Nanobody designs against a Roadblock/LC7 domain

The target is a Roadblock/LC7 domain-containing protein from a Gemmatimonadales bacterium.

Target sequence: MSPTNAVLERVTRVPGVRGSLLISGTDGLVVAERLMDGIDGRAIAALAANLIQRLVRATAGAGMRIPTFVHLRGNTGSVLAAPGRNDLVLVALAGVDANLGLARVEMLDAVGRLA

Starting nanobody: QVQLVESGGGSVQAGGSLRLSCAASGNYLDDYIIGWFRQAPGKEREGVAALKWDGGSTYYADSVKGRFTVSLDNAKNTVYLQMNSLKPEDTALYYCAALPSLFAGRALRADAYDYWGQGTQVTVSA

Modelled complex:
């Protein structure tokens, strides 16, 4: 199993996580994905890249640290993103009842392994 | 916010050397890539060299590889561009710029950079 696939497997195994992606932060291209049927990985990647690019620029403009973890909470679930040190962003899709604490821990560990 | 000031430009004969300095200030400089760019009259601004502040990665345009070296002095918050074996075609206004490290795939792309110095002139005579 490739290191990229192993990372996505660990993250997706967290209770309530519906899938995960590794994407390019610069152009939003999908590097790898592990998604349930019916999830549009390209749409999620585009959303995550756009959001992360805006947040990185906003925090830089305010003289703040680049975000290390981002949680977008909605009524039907959450999008979680962990920007890496390189051009990579790890993204997870979580249901409303997901173990978000464990998801965060696993995602930050995974990003550190891929750096 | 990141602020950048270049220095060290000047005139030199072909085959000579110059070292440019980019003094950086601001919070969390280790979140950034510092890039060197140049613009000759009538030409577009082009990437020359870049480095990640936190170490590990440097980037060079093919036209300067082997002749130019980018380096960091953390104690002085200063990035250097050592330019050796200078040629007349290296004549340009040289800028340093800052880019969040997430965008490393664009390290030599001027249109990716948000924070720019004012520039320092390098003139290489035949």
């Amino acid at each position: 199993m490739s290191p990229t696939n192993a990372v996505l497997e660990r993250v997706t195994r967290v209770p309530g996580v519906r899938g995960s992606l590794l994407i390019s932060g610069t152009d939003g291209l999908v590097v790898a994905e592990r998604l349930m049927d019916g999830i549009d990985g390209r749409a999620i990647a585009a959303l995550a890249a756009n959001l992360i690019q805006r947040l990185v620029r906003a925090t830089a403009g305010a003289g703040m640290r680049i975000p290390t973890f981002v949680h977008l909470r909605g009524n039907t679930g959450s999008v979680l993103a962990a920007p890496g040190r390189n051009d990579l962003v790890l993204v997870a899709l979580a249901g409303v009842d997901a173990n978000l604490g464990l998801a965060r821990v696993e995602m930050l560990d995974a990003v550190g392994r891929l750096a | 916010q990141v602020q950048l000031v270049e220095s060290g430009g000047g005139s030199v004969q072909a085959g000579g050397s110059l070292r440019l300095s980019c003094a950086a200030s601001g919070n969390y400089l280790d979140d950034y890539i510092i890039g060197w760019f140049r613009q000759a009259p009538g030409k577009e601004r082009e990437g020359v060299a870049a480095l990640k502040w936190d170490g590990g990665s440097t980037y060079y345009a093919d036209s300067v590889k082997g002749r130019f070296t980018v380096s960091l002095d953390n104690a002085k918050n200063t990035v250097y561009l050592q330019m050796n074996s200078l040629k007349p075609e290296d004549t340009a206004l040289y800028y340093c710029a800052a880019l969040p490290s997430l965008f490393a795939g664009r390290a030599l792309r001027a249109d990716a950079y948000d924070y720019w110095g004012q520039g320092t002139q390098v003139t290489v005579s035949a």

The site centres on a target helix carrying I52, Q53, V56, R57, A60 and G61. Around it lie strand residue V89 and the loops bearing G25 and T26, G63 to R65, and N86 and D87. The starting nanobody places CDR3 against the helix, CDR1 at the R65 loop and CDR2 near N86. Numbering is sequential along each chain and follows no antibody scheme. All structures and binding outcomes here come from computation, and none has been measured.

Each design is made from the parent, the best sequence so far, and compared with it. Edits always refer to nanobody residues.

The first design is I33V+L102F, in CDR1 and CDR3, and it is predicted to improve binding. Binder L102 rests only against target D87, whereas F102 also reaches G25, T26, I52, V56, P83 and V89. Position 33 has no lasting target contact before or after. The aromatic ring probably fills a largely nonpolar hollow beside the helix better than leucine does, though this design cannot separate the two edits. Both are carried forward in the new parent.

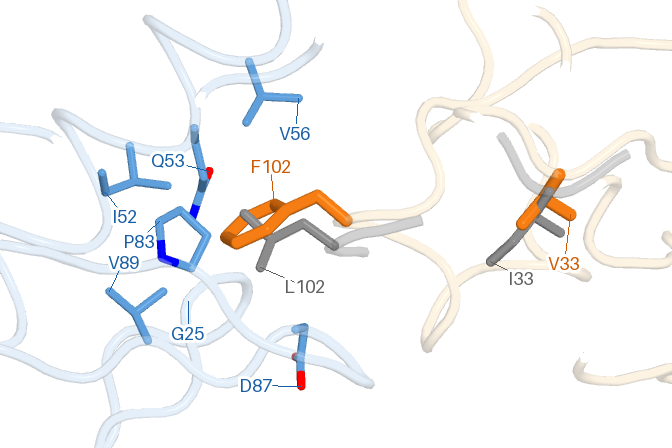
L102F+I33V, with old side chains in gray, new ones in orange and target residues, including I52, V56, D87 and V89, in blue. These views use one predicted model apiece and draw its polar contacts as dashes; the text follows the consensus of the predictions, so the two can differ.

D30S, in CDR1, is predicted to improve binding as well. Binder D30 forms a salt bridge with target R65, which the serine only grazes. The neighbouring binder D31 keeps its own salt bridge to R65, although it loses its packing there and its contacts with target I66. These losses do not explain the gain, but one acid may be enough for this arginine. The design becomes the parent.

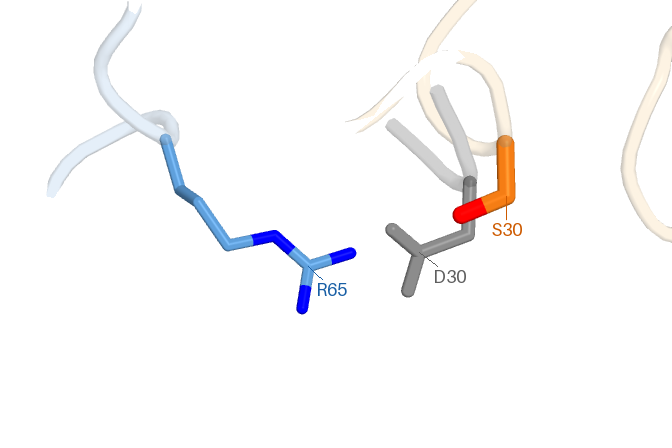
D30S shown beside target R65.

Next is Y28D, also in CDR1, which is predicted to impair binding severely. The parent's tyrosine lies against target M64 and R65, while the variant cannot be placed on the target with confidence. A short carboxylate probably cannot replace a broad ring lying along those residues, even with a positive charge nearby. The parent is unchanged.

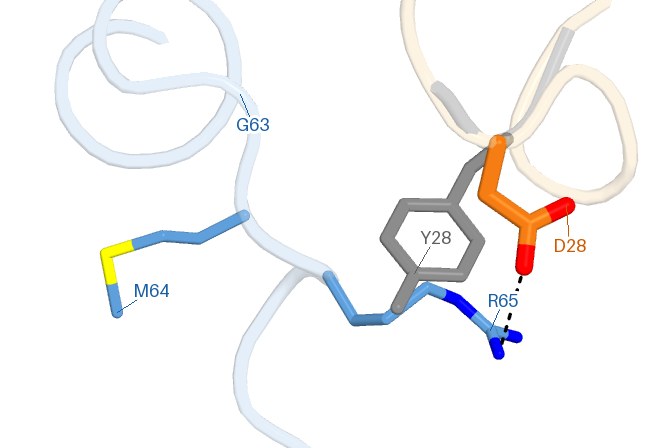
Y28D with the target loop residues G63, M64 and R65.

The CDR3 edit P100K is predicted to impair binding. Proline contacts target V56; lysine keeps that contact, reaches A60 and hydrogen-bonds to the M64 backbone. Elsewhere, the backbone of binder A112 loses its hydrogen bond to target R57, and binder Y115 switches its bond from the backbone of target G61 to that of A60. Proline's rigidity may hold CDR3 in a shape worth more than the added contacts. P100 stays.

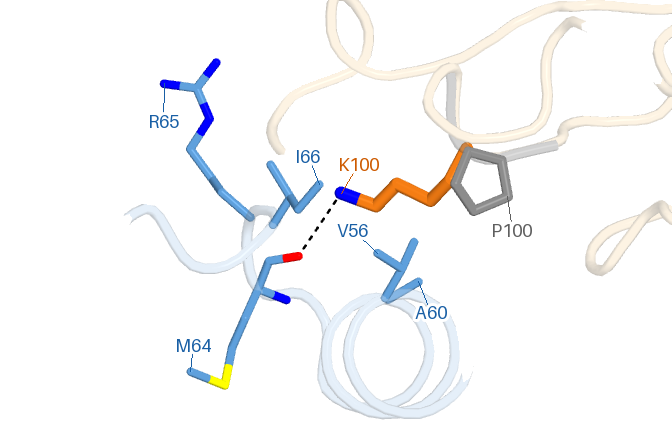
P100K among target V56, A60, M64, R65 and I66.

With D31Y in CDR1, binding is predicted to be greatly impaired. The edit removes the acid that pairs with target R65, and no reliable bound arrangement emerges. Since the parent already carries S30, a likely cause is that the arginine is left without an acidic partner, although the bulk of tyrosine could also matter. The edit is dropped.

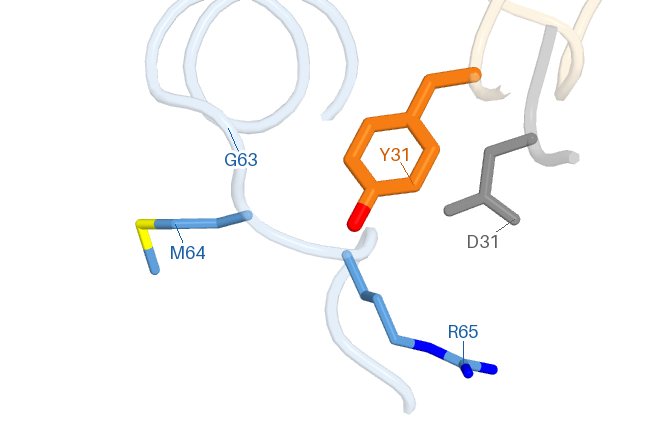
D31Y next to target G63, M64 and R65.

F102E puts an acid into CDR3 and is predicted to impair binding sharply. In the parent, the ring sits among target G25, T26, I52, V56, I66, D87 and V89. The glutamate variant has no dependable placement, so its contacts cannot be read. Burying a charge among nonpolar side chains, close to the like charge of target D87, would plausibly be costly. The parent keeps F102.

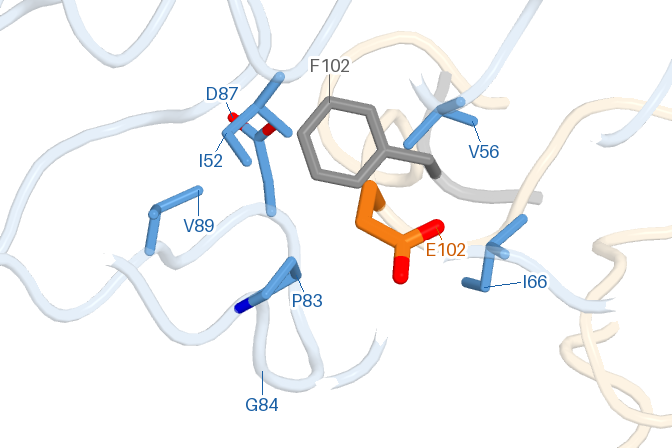
F102E with target I52, V56, I66, D87 and V89 around it.

P100M+F103W changes two CDR3 residues, and the pair is predicted to impair binding by a wide margin. Methionine retains proline's contact with target V56 and adds A60, while tryptophan covers the same target residues as phenylalanine: T26, Q53, V56 and R57. The losses lie elsewhere. Binder Y28 leaves target M64, and the hydrogen bonds from binder A112 to target R57 and from binder Y115 to target G61 disappear. P100K loses those same bonds, which suggests a role for the proline, but the larger ring could contribute too. Neither edit is kept.

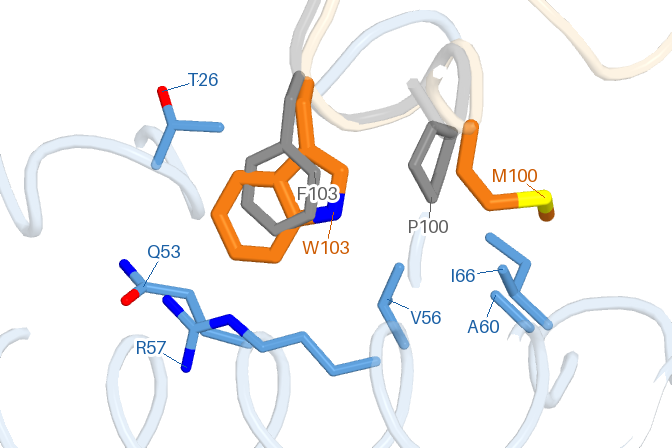
P100M+F103W against target T26, Q53, V56, R57 and A60.

Back in CDR1, D31T is predicted to impair binding heavily. Threonine cannot reproduce the salt bridge to target R65, and the modelled complex becomes uncertain. A small polar residue thus fares poorly here just as a large aromatic one does, pointing to the missing charge more than to crowding. D31 remains.

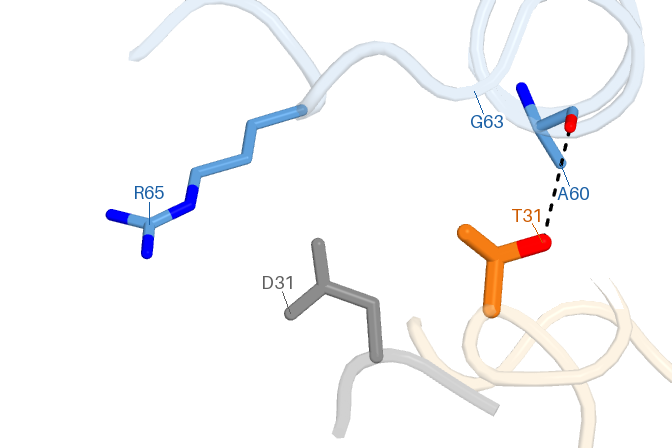
D31T near target A60, G63 and R65.

For Y28T, in the same loop, the prediction is a large impairment of binding. The ring that lies on target M64 and R65 is gone, and the nanobody finds no convincing position. Threonine is neutral, so the earlier result with aspartate is unlikely to reflect charge alone. Both replacements probably offer too little surface, and the parent retains Y28.

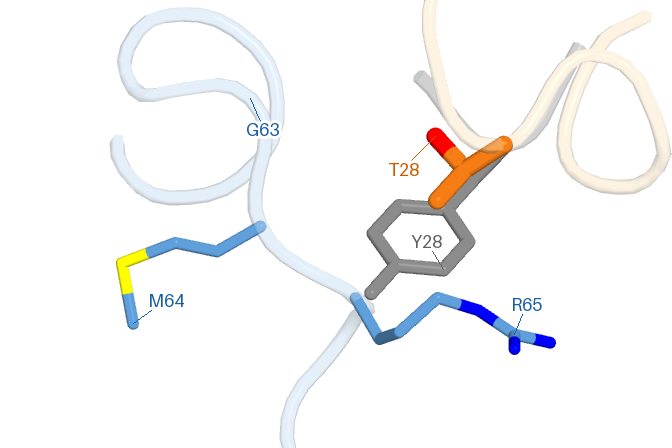
Y28T alongside target G63, M64 and R65.

F102Y adds just a hydroxyl to the CDR3 ring and is predicted to impair binding strongly. Tyrosine still meets target G25, I52, V56 and V89 and picks up P83, but it loses phenylalanine's contacts with T26, I66 and D87. The hollow may have neither room nor a hydrogen-bond partner for the hydroxyl, so being aromatic seems insufficient here. The design is set aside.

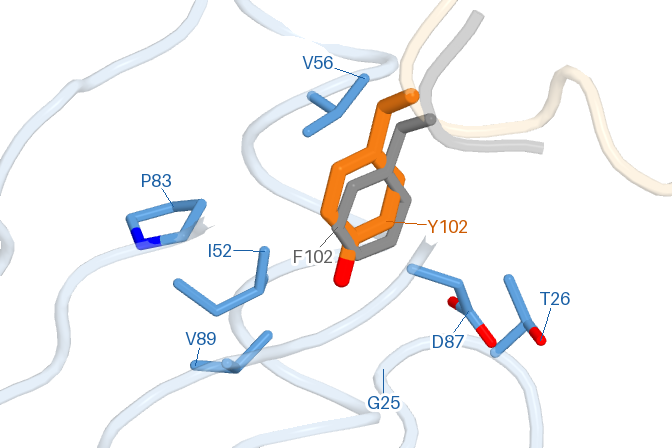
F102Y amid target G25, T26, I52, V56, P83, D87 and V89.

Y28K+Y32R brings two basic residues into CDR1 and is predicted to impair binding drastically. In the parent, Y28 leans on target M64 and R65, and Y32 just brushes target A60. The variant yields no trustworthy complex. Losing the ring at position 28 fits the earlier results, and extra positive charge near target R65 may add repulsion, but the share due to Y32R is unknown. The parent stands.

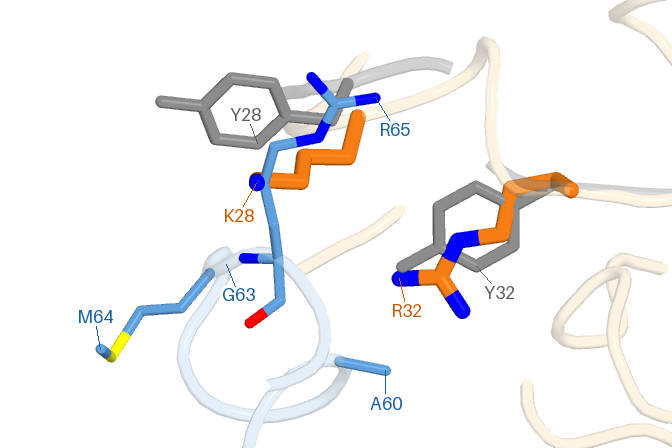
Y28K+Y32R laid onto the parent's pose, with target A60, G63, M64 and R65.

Y115N, at the end of CDR3, is predicted to improve binding. The tyrosine hydrogen-bonds to the backbone of target G61, whereas asparagine makes no persistent target contact. Meanwhile binder Y32 settles onto target A60, and binder Q1 loses its contact with target G63. The smaller side chain may let CDR1 sit closer to the helix, though the contacts give no firm explanation. This design becomes the parent.

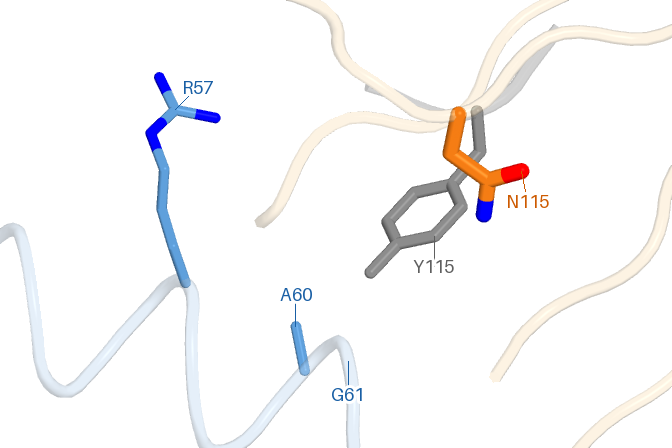
Y115N with target helix residues R57, A60 and G61.

L29F+F102L, a CDR1 edit combined with a return to the original CDR3 leucine, is predicted to impair binding greatly. Position 29 has no stable target contact in either form. L102 keeps target G25, V56 and D87 but no longer reaches T26, I52 or V89. Binder D31 regains target I66, binder K52 hydrogen-bonds to target N86, and binder R106 is no longer close to the like charge of target R57, yet these changes do not compensate. An underfilled hollow is the likeliest cause, although F29 could also disturb CDR1. Both edits are discarded.

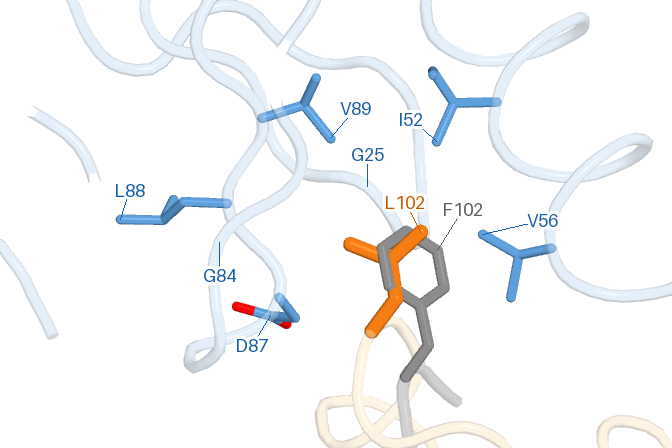
F102L with target G25, I52, V56, D87 and V89.

In CDR2, K52M is predicted to impair binding. The parent's lysine only skims target N86, and methionine has no regular contact with the target. So small a change hardly explains the result, although a charged amine may suit this polar edge better than a nonpolar side chain. K52 is retained.

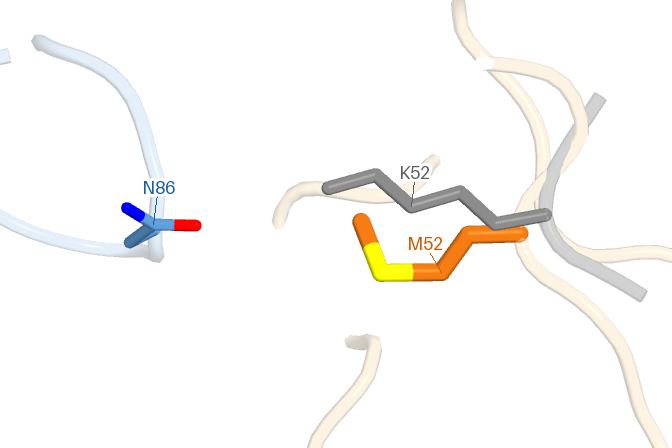
K52M shown near target N86.

Y32E+F102L, spanning CDR1 and CDR3, is predicted to impair binding severely. It removes both the tyrosine resting on target A60 and the phenylalanine lodged by target I52, V56 and V89, and the variant's position on the target is left unresolved. Both designs containing F102L fare badly, but neither isolates it, so the cost of Y32E cannot be judged. The parent is kept.

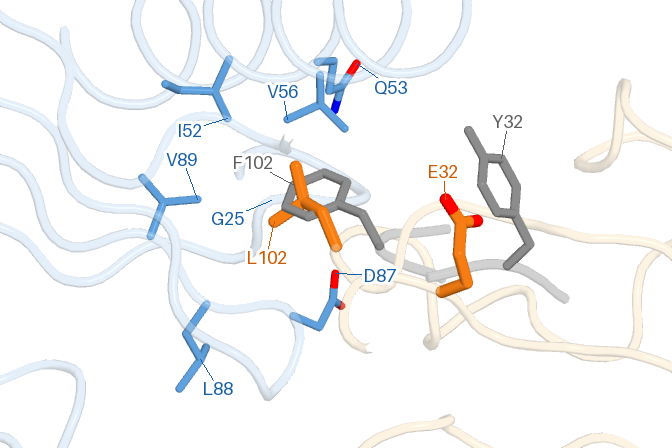
Y32E+F102L, with target residues including G25, I52, V56, D87 and V89.

The best design overall is D30S+I33V+L102F+Y115N. It is predicted to bind far better than the starting nanobody, and its interface is modelled with confidence.

Final nanobody: QVQLVESGGGSVQAGGSLRLSCAASGNYLSDYVIGWFRQAPGKEREGVAALKWDGGSTYYADSVKGRFTVSLDNAKNTVYLQMNSLKPEDTALYYCAALPSFFAGRALRADAYDNWGQGTQVTVSA

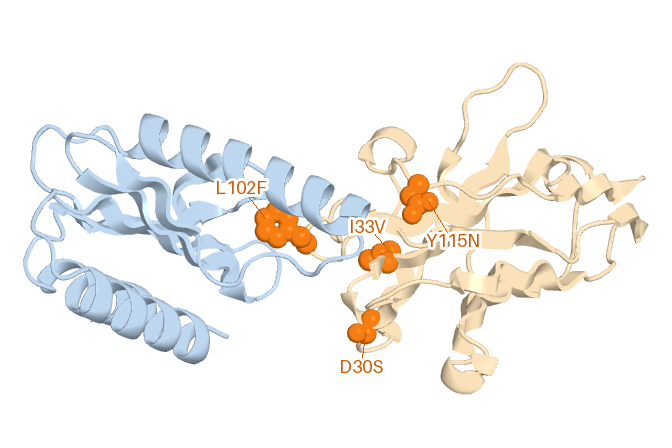
The whole final complex, with the target in pale blue, the nanobody in pale orange and side chains that differ from the start as orange spheres.

Against this target, the predictions favor a CDR3 that lays nonpolar side chains along the helix. Phenylalanine is the preferred residue at binder position 102, where it fits between target I52, V56, V89 and the adjoining loops. A charge or an added hydroxyl there is strongly disfavored, and leucine appears too small, though it is only compared alongside other edits. Proline is favored at position 100, against target V56. Binder F103 covers target T26, Q53, V56 and R57 but is never edited alone. Hydrogen bonds from binder R106 to the target T26 backbone, and from the binder A112 backbone to target R57, complete this side.

In CDR1, the predictions favor tyrosine at position 28 against target M64 and R65, and an acid at position 31 to pair with R65, while binder Y32 adds a contact with target A60. Avoid short polar residues at 28 and neutral replacements at 31. In CDR2, lysine is preferred to methionine at 52. Binder positions 30 and 115 do better with serine and asparagine, even at the price of a salt bridge and a hydrogen bond, so a contact is best judged together with what happens across the rest of the interface.